The target is a putative beta-lactamase-inhibitor-like PepSY-like domain-containing protein from Sphingobacteriaceae: MKSLLKITLSVLLLFTITTAPAQDKAVSFTRLPAKAQAFVKKHFSEKEVVKVSMDTEYLFKKEYEVTLRSGSNIEFDADGAWKKVEMKGSPVPAILIPATITQYIHKSFPNTFVKGIVKNRNGYEIEISNGLDLEFTNEGKFIRIDD

The starting minibinder, 83 residues long, is the first working design: QEEGLSPEEQEQARLEMAAKIFDKMNKANGPKGSLSQTAEQFAQLYQERHNERVAAGEKYTRNEEKILVARFYSELAEQQAQQ

Co-folded model of the target and the binder:
């Protein structure tokens, strides 16, 4: 009786330890943070989502990636704030791009559109349709063309 | 900046920068929209345009020059498409 109970508890503990979350794990849309779910519904469509991935490999923080039917890709931090939008077949939604950045790009690179935007602590990284990558401050001031 | 470099070093840095921008833009345009020039041919054509602008008294920063290189690419691509 007592030895069987000890064995059962030990097996359960070992099993739970070995089931720690894997890196790039496919999950359902409802596993996204509520903020990220709202973002996808507002700017895109839940119907267009073909994959949601969760990655917890680094620093115990979850990151989320949403792939759309078009091949477009959106990345979110653990809180559901968007970090990256990369588009296929259509431009990045204009509302995501600071107006100062849009104005600069229209003036400096006519006949282009924004394909990708990364928002980080220090500003924005923008990919435009002519193949150039641009850096801007948080205030939307142009810094450089990345080469 | 280019200050502190010899004229030859400044020219070489300009040629290298122009070739890098060409490679990025040519890759993005694919086979139908890309220029027929090599990166070296493009950079040399840009250097000639640069020399004309400087002779006319123009000055620009490195970032402004990168924009001018990108516009020069677009100008040549438009000309090629009209042939």
């Amino acid at each position: 009786m007592k030895s069987l109970l000890k064995i059962t508890l030990s097996v359960l503990l070992l099993f739970t330890i070995t089931t720690a979350p894997a890196q790039d794990k496919a999950v359902s849309f409802t596993r996204l943070p509520a903020k990220a779910q709202a973002f996808v519904k507002k700017h895109f469509s839940e119907k267009e989502v073909v994959k949601v991935s969760m990655d917890t490999e680094y620093l115990f923080k979850k990151e989320y990636e949403v792939t759309l039917r078009s091949g477009s890709n959106i990345e979110f931090d653990a809180d559901g704030a968007w970090k990256k939008v990369e588009m296929k077949g259509s431009p990045v939604p204009a509302i995501l791009i600071p107006a100062t950045i849009t104005q600069y790009i229209h003036k400096s690179f006519p006949n282009t559109f924004v394909k990708g935007i990364v928002k980080n602590r220090n500003g924005y990284e923008i990919e435009i349709s002519n193949g150039l990558d641009l850096e801007f401050t948080n205030e939307g001031k142009f810094i450089r063309i990345d080469d | 900046q280019e200050e502190g470099l010899s004229p030859e070093e400044q020219e070489q840095a300009r040629l290298e920068m122009a070739a890098k921008i060409f490679d990025k833009m040519n890759k993005a345009n694919g086979p139908k929209g890309s220029l027929s020039q090599t990166a070296e041919q493009f950079a040399q054509l840009y250097q000639e345009r640069h020399n004309e602008r400087v002779a006319a008294g123009e000055k620009y920063t490195r970032n402004e020059e990168k924009i001018l290189v990108a516009r020069f690419y677009s100008e040549l691509a438009e000309q090629q498409a009209q042939q």

The target's site spans helix residues Y104 and S108, strand residues G131, L132 and I143 to I145, and loop residues F109, S129, N130, F142, D146 and D147. Mutated residues always belong to the binder, and the partners they contact to the target. Every structure and binding outcome here is computed, not measured.

Problem. On helix 3, K66 contacts I145 and pairs with D147, I67 rests on F109, and R71 hydrogen-bonds to the S108 backbone. How would a candidate carrying K66H, I67L and R71T fare?

Solution. It is predicted to fare worse than the working design. H66 and L67 keep their partners, but the salt bridge at 66 and the bond to S108 disappear. A new bridge from binder R62 to D147 apparently cannot compensate.

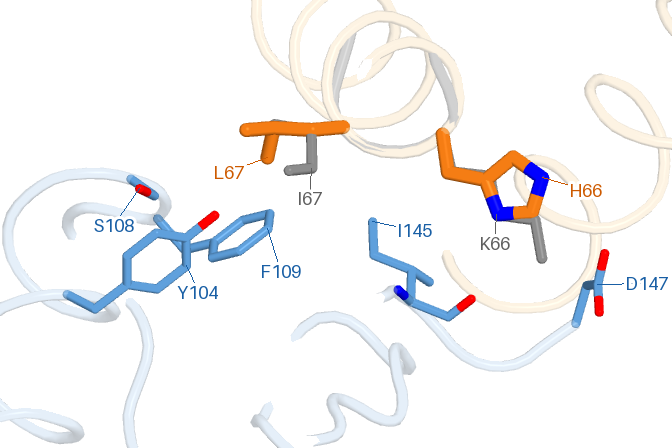
K66H and I67L near target F109, I145 and D147, with the old binder laid onto the new pose (old side chains gray, new orange, target blue). Here and below, any dashes link polar atoms that lie close in one sampled model; the description keeps to bonds found in a majority of the models.

Problem. M25, on helix 1, lies against N130 and L132, while N63, on helix 3, touches F142 and R144 and bonds to the I143 backbone. Is M25Y with N63Q an improvement?

Solution. No, the prediction is a large step backward. No reliable complex emerges, so contacts cannot explain it.

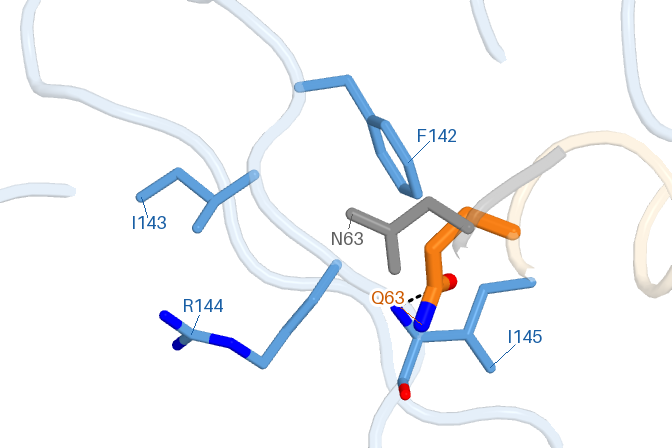
N63Q beside target F142, I143 and R144.

Problem. Suppose N63V and K66N replace the residues that bond to the backbones of I143 and I145. What happens to binding?

Solution. Little change is expected, and the working design stays. Both hydrogen bonds and the D147 bridge go, yet V63 touches F142, N66 touches I145, and binder I67 gains F142. Nonpolar packing may offset the polar losses.

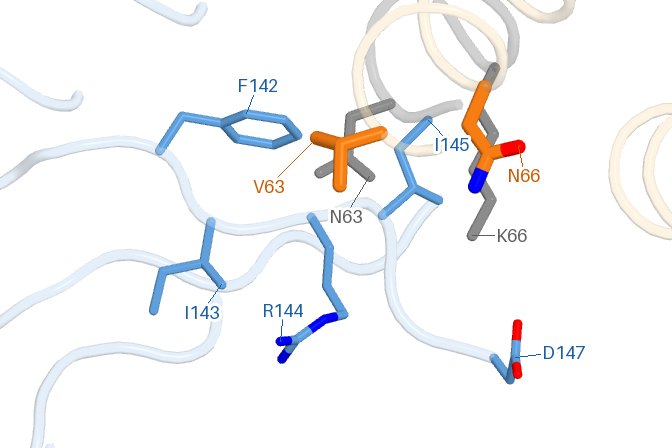
N63V and K66N near target F142, I145 and D147.

Problem. On helix 1, K20 grazes D147 and A28 skims S129 to G131, while on helix 3 R71 holds S108. How would K20R, A28R and R71M fare?

Solution. The candidate is modelled as worse. R20 bridges to D147 and R28 to E127 and D133, but M71 lets go of S108 and binder K24 stops packing against D147. Exposed salt bridges compete with water and may not repay those losses.

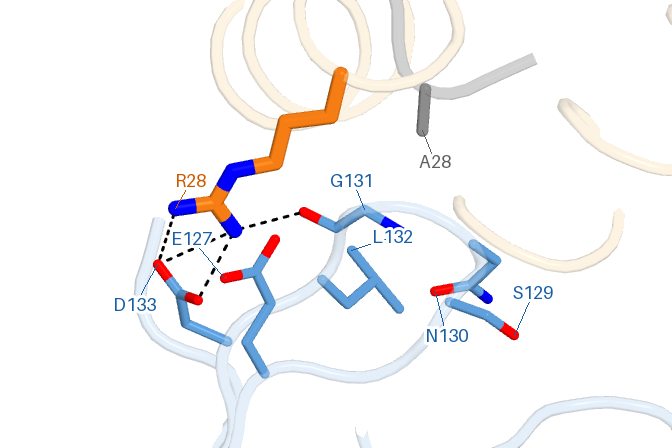
A28R among target E127, G131 and D133.

Problem. M25 covers N130 and L132, whereas K20 and A28 only brush the target. Do K20Q, M25L and A28S improve the design?

Solution. No, predicted binding falls sharply. The binder finds no dependable placement, and no single mutation can be blamed.

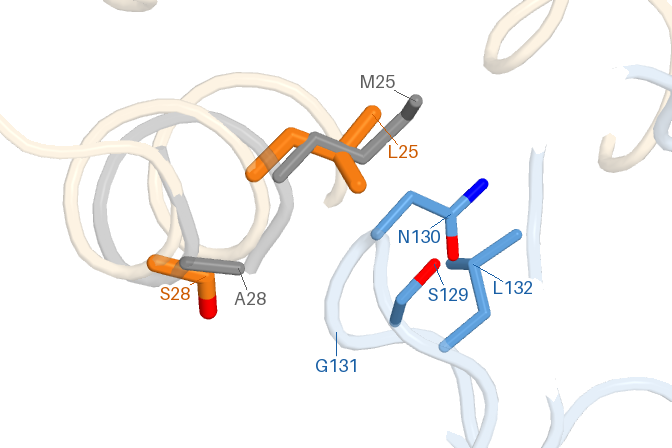
M25L and A28S beside target S129 to L132.

Problem. K24, on helix 1, touches L132 and D147 and bonds to the D146 backbone, while N63 and K66 bond to I143 and I145. Suppose K24H, N63Y and K66F are introduced. What follows?

Solution. Binding is expected to weaken greatly, and the docking becomes uncertain. Three rings may fit poorly where flexible polar side chains reach the target's backbone.

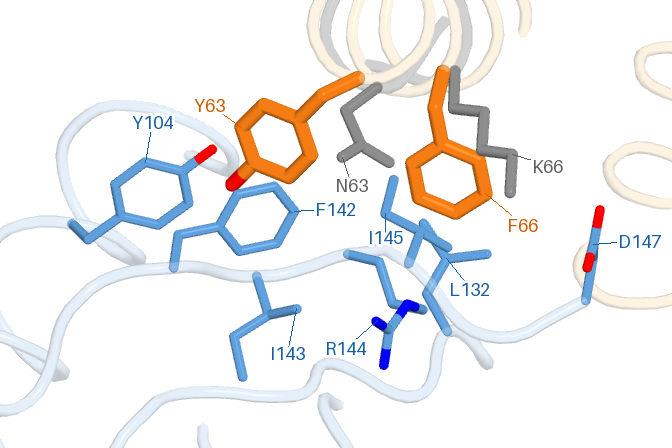
N63Y and K66F, laid onto the earlier pose, near target F142, R144 and I145.

Problem. K24 and M25 share L132, and A28 sits close to G131. How would the binder fare with K24Y, M25F and A28M?

Solution. It is predicted to do far worse, with no trustworthy arrangement. Enlarging all three residues plausibly crowds this face of helix 1.

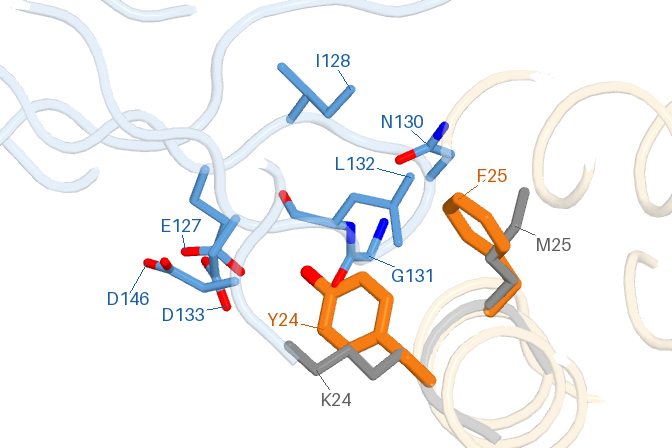
K24Y and M25F, laid onto the earlier pose, near target N130, L132 and D146.

Problem. A28 lightly meets S129 to G131, and I67 leans on F109. Is A28I with I67F an improvement?

Solution. No, it is a major computed setback, leaving the complex unresolved. Either larger side chain could exceed the space available.

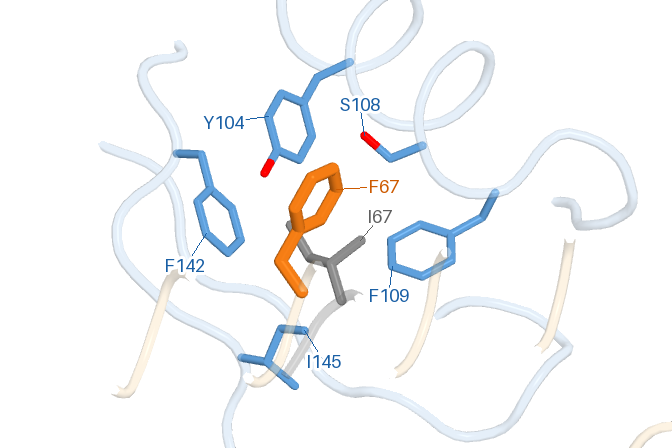
I67F among target Y104, F109 and F142.

Problem. A70, on helix 3, just reaches F109 and L132, and R71 bonds to S108. Suppose A70L and R71L are made. What happens?

Solution. Modelled binding weakens greatly, with no clear placement. Leucine's side chain cannot supply arginine's hydrogen bond, and bulk at 70 may add a penalty.

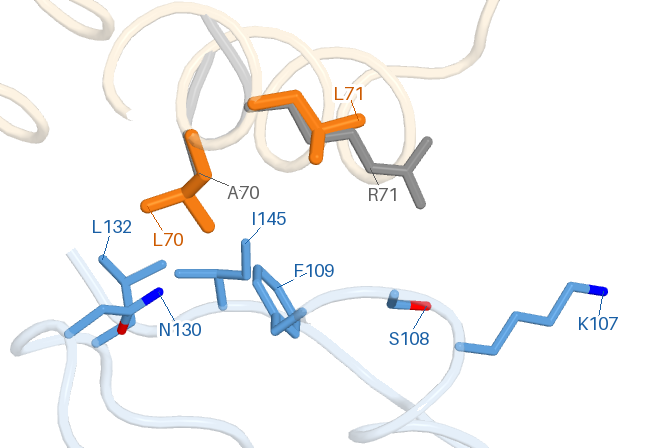
A70L and R71L, laid onto the earlier pose, near target S108, F109 and L132.

Problem. N63 contacts F142, I143 and R144, and I67 contacts F109. How would a candidate with N63D and I67V fare?

Solution. It is predicted to be far better and becomes the working design. D63 forms a salt bridge with R144, and V67 settles against F142 and I145, although binder K66 loses its backbone bond to I145. Charge pairing and a neater nonpolar fit may both help, but their shares cannot be separated.

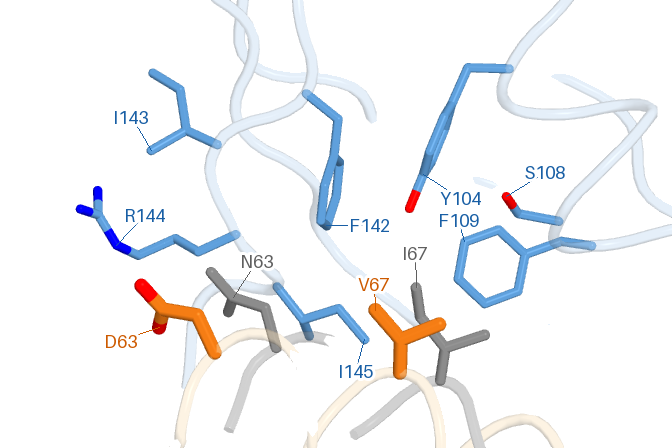
N63D and I67V near target F142, R144 and I145.

Problem. A28 now rests on N130, and D63 pairs with R144. Is A28G with D63F an improvement?

Solution. No, the prediction is far worse. F63 touches R144 without a charge to offer, and G28 has no lasting contact. Both losses probably matter, and glycine may also loosen the helix.

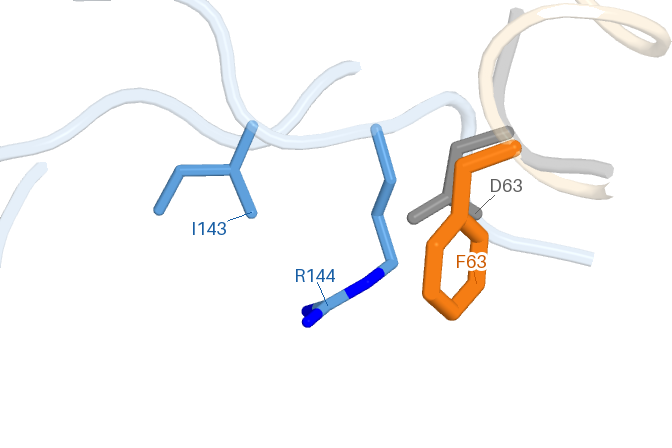
D63F beside target I143 and R144.

Problem. M25 and A28 share N130, M25 also covers L132, and D63 engages R144. Suppose M25D, A28G and D63S are introduced. What becomes of binding?

Solution. It is expected to drop steeply, and no convincing complex forms. Placing a charge beside L132 while removing R144's partner is a plausible cause.

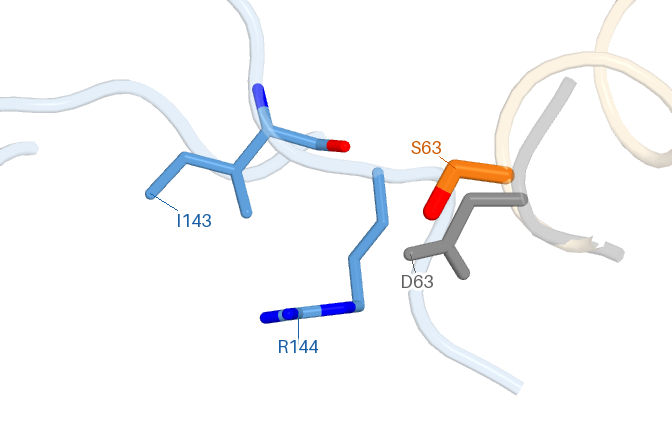
D63S, laid onto the earlier pose, beside target I143 and R144.

Problem. K66 lies along I145 and bridges to D147, while R71 bonds to the backbone and side chain of S108. How would K66E and R71L fare?

Solution. The computed result is far worse. E66 keeps I145 but loses the bridge, and L71 merely grazes S108. Since losing that bridge is tolerated with N63V and K66N, repulsion from D147 or the missing S108 bonds may matter more.

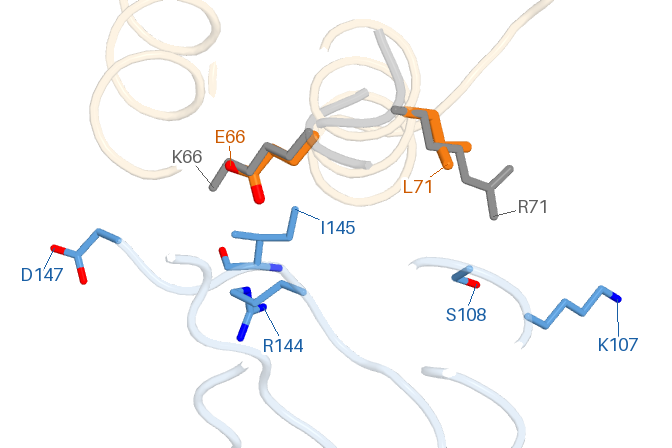
K66E and R71L near target S108, I145 and D147.

Problem. A28 meets N130, and A70 lightly touches F109, L132 and I145. Do A28N and A70I improve matters?

Solution. No, predicted binding is much poorer, and the binder's position is uncertain. One or both alanines may be valuable for their small size.

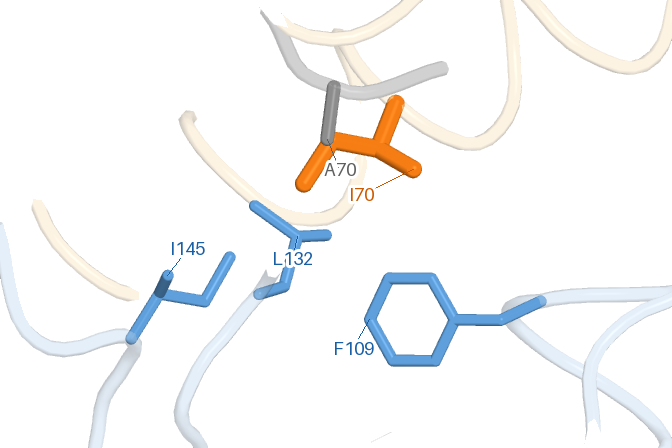
A70I among target F109, L132 and I145.

Problem. K24 bonds to the D146 backbone and touches D147, while A28 sits on N130. Suppose K24N and A28I are made. What happens?

Solution. Binding is expected to weaken greatly, with no reliable docking. Asparagine may be too short to reach D146, and branched isoleucine may fit badly beside N130.

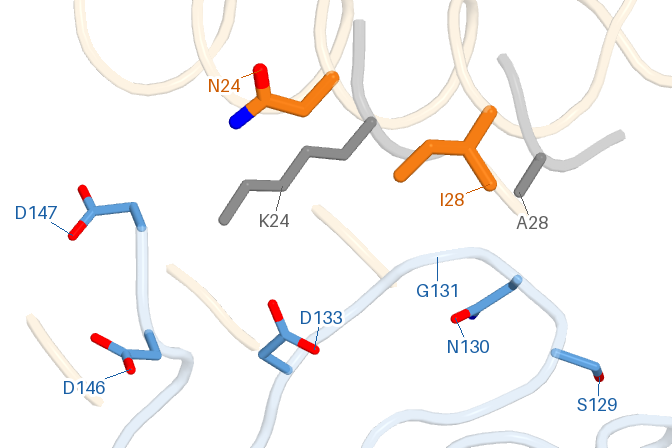
K24N and A28I near target N130, D146 and D147.

Problem. I21, on helix 1, brushes L132, and M25 covers N130 and L132. How would I21F and M25K fare?

Solution. The candidate is modelled as far worse. The binder shifts, with F21 against G131 and K25 bonding to the S129 backbone but leaving L132. Despite new contacts elsewhere, the move breaks the links from K24 to D146, A28 to N130 and D63 to R144, which probably explains the decline.

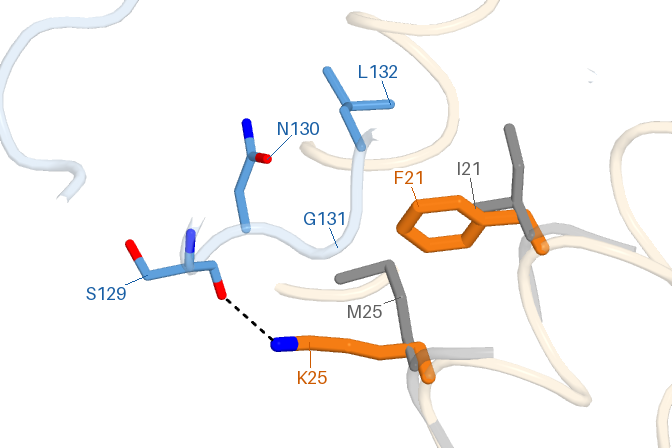
I21F and M25K near target S129 to L132, with the old binder laid onto the new pose.

Problem. K24 engages D146 and D147, while A70 skims F109, L132 and I145. Is K24R with A70V an improvement?

Solution. No, it is a predicted step backward. R24 keeps the D146 bond and trades D147 for L132, while V70 presses against F109 and L132. The contacts offer no clear reason, but the added packing brings no net gain.

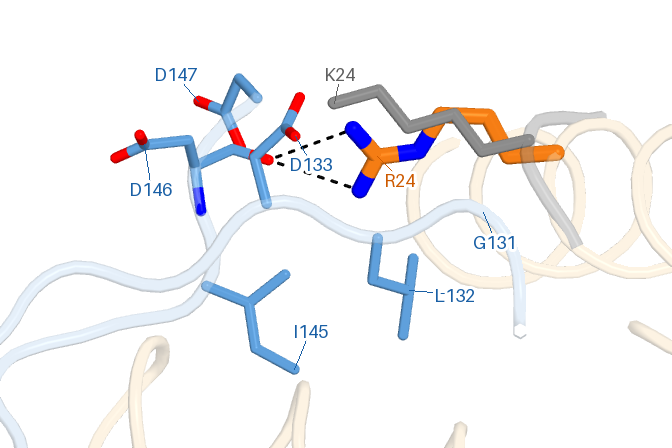
K24R near target L132, D146 and D147.

Problem. N29 on helix 1, K32 in a loop and R62 on helix 3 make no persistent target contact. Suppose N29A, K32E and R62Y are introduced. What happens to binding?

Solution. It is predicted to improve, and this becomes the working design. A29 and E32 remain off the interface, Y62 grazes D147, and binder K66 regains its bond to the I145 backbone. The benefit may be indirect, through helix stability or charge balance, and no mutation earns sole credit.

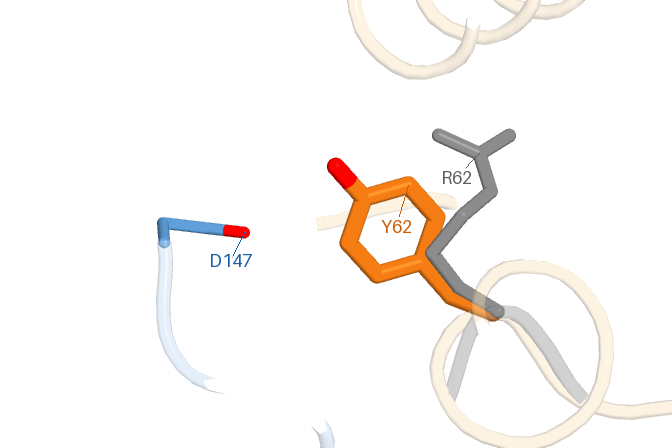
R62Y beside target D147.

Problem. K24 now bonds to the backbones of D146 and D147, and M25 still covers N130 and L132. How would K24R and M25L fare?

Solution. They are expected to fare worse than the working design. L25 keeps both partners, and R24 gains L132 and a bridge to D133 but loses the D147 bond. That loss, or leucine's different shape, may be responsible.

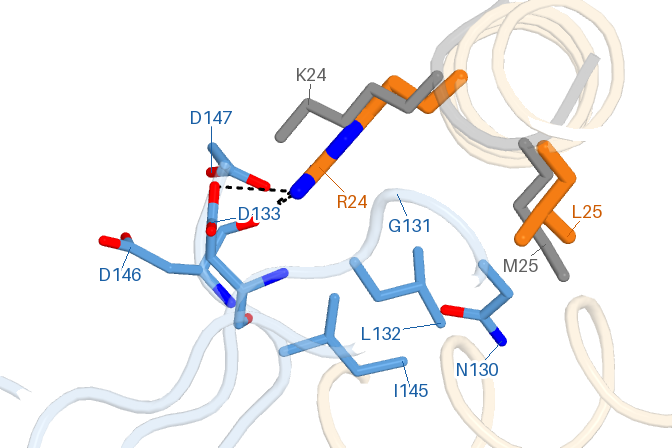
K24R and M25L near target L132, D133 and D147.

The best design carries N29A, K32E, R62Y, N63D and I67V, and is predicted to bind far better than the start, with a confidently modelled interface: QEEGLSPEEQEQARLEMAAKIFDKMNKAAGPEGSLSQTAEQFAQLYQERHNERVAAGEKYTYDEEKVLVARFYSELAEQQAQQ

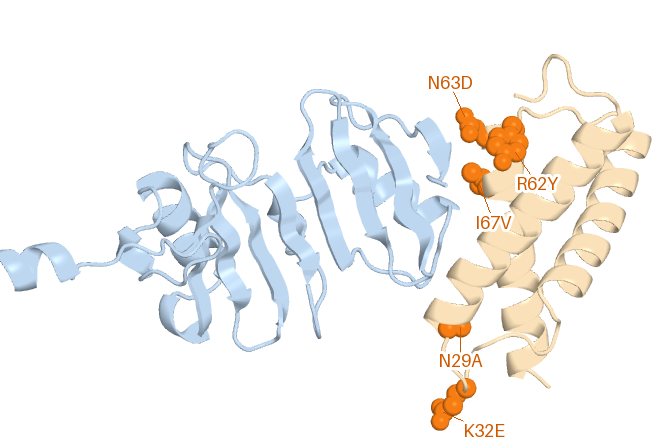
The final complex, with the target pale blue, the binder pale orange and side chains that differ from the start as orange spheres.

The predictions favor a binder that meets this target with compact nonpolar residues flanked by well-placed charges. On helix 3, they favor aspartate at 63 for target R144, valine at 67 for F142 and I145, and arginine at 71 for S108. Lysine at 66 suits I145 and D147, though asparagine is tolerated in one combination. On helix 1, they favor lysine at 24 for the D146 and D147 backbones, methionine at 25 for N130 and L132, and alanine at 28 for N130. A29, E32 and Y62 help as a group.

Candidates that enlarge 28 or 70, put rings at 24 or 25, charge 25, reverse the charge at 66 or remove R71 all lose predicted binding. Because every candidate combines mutations, these preferences for individual positions remain inferences.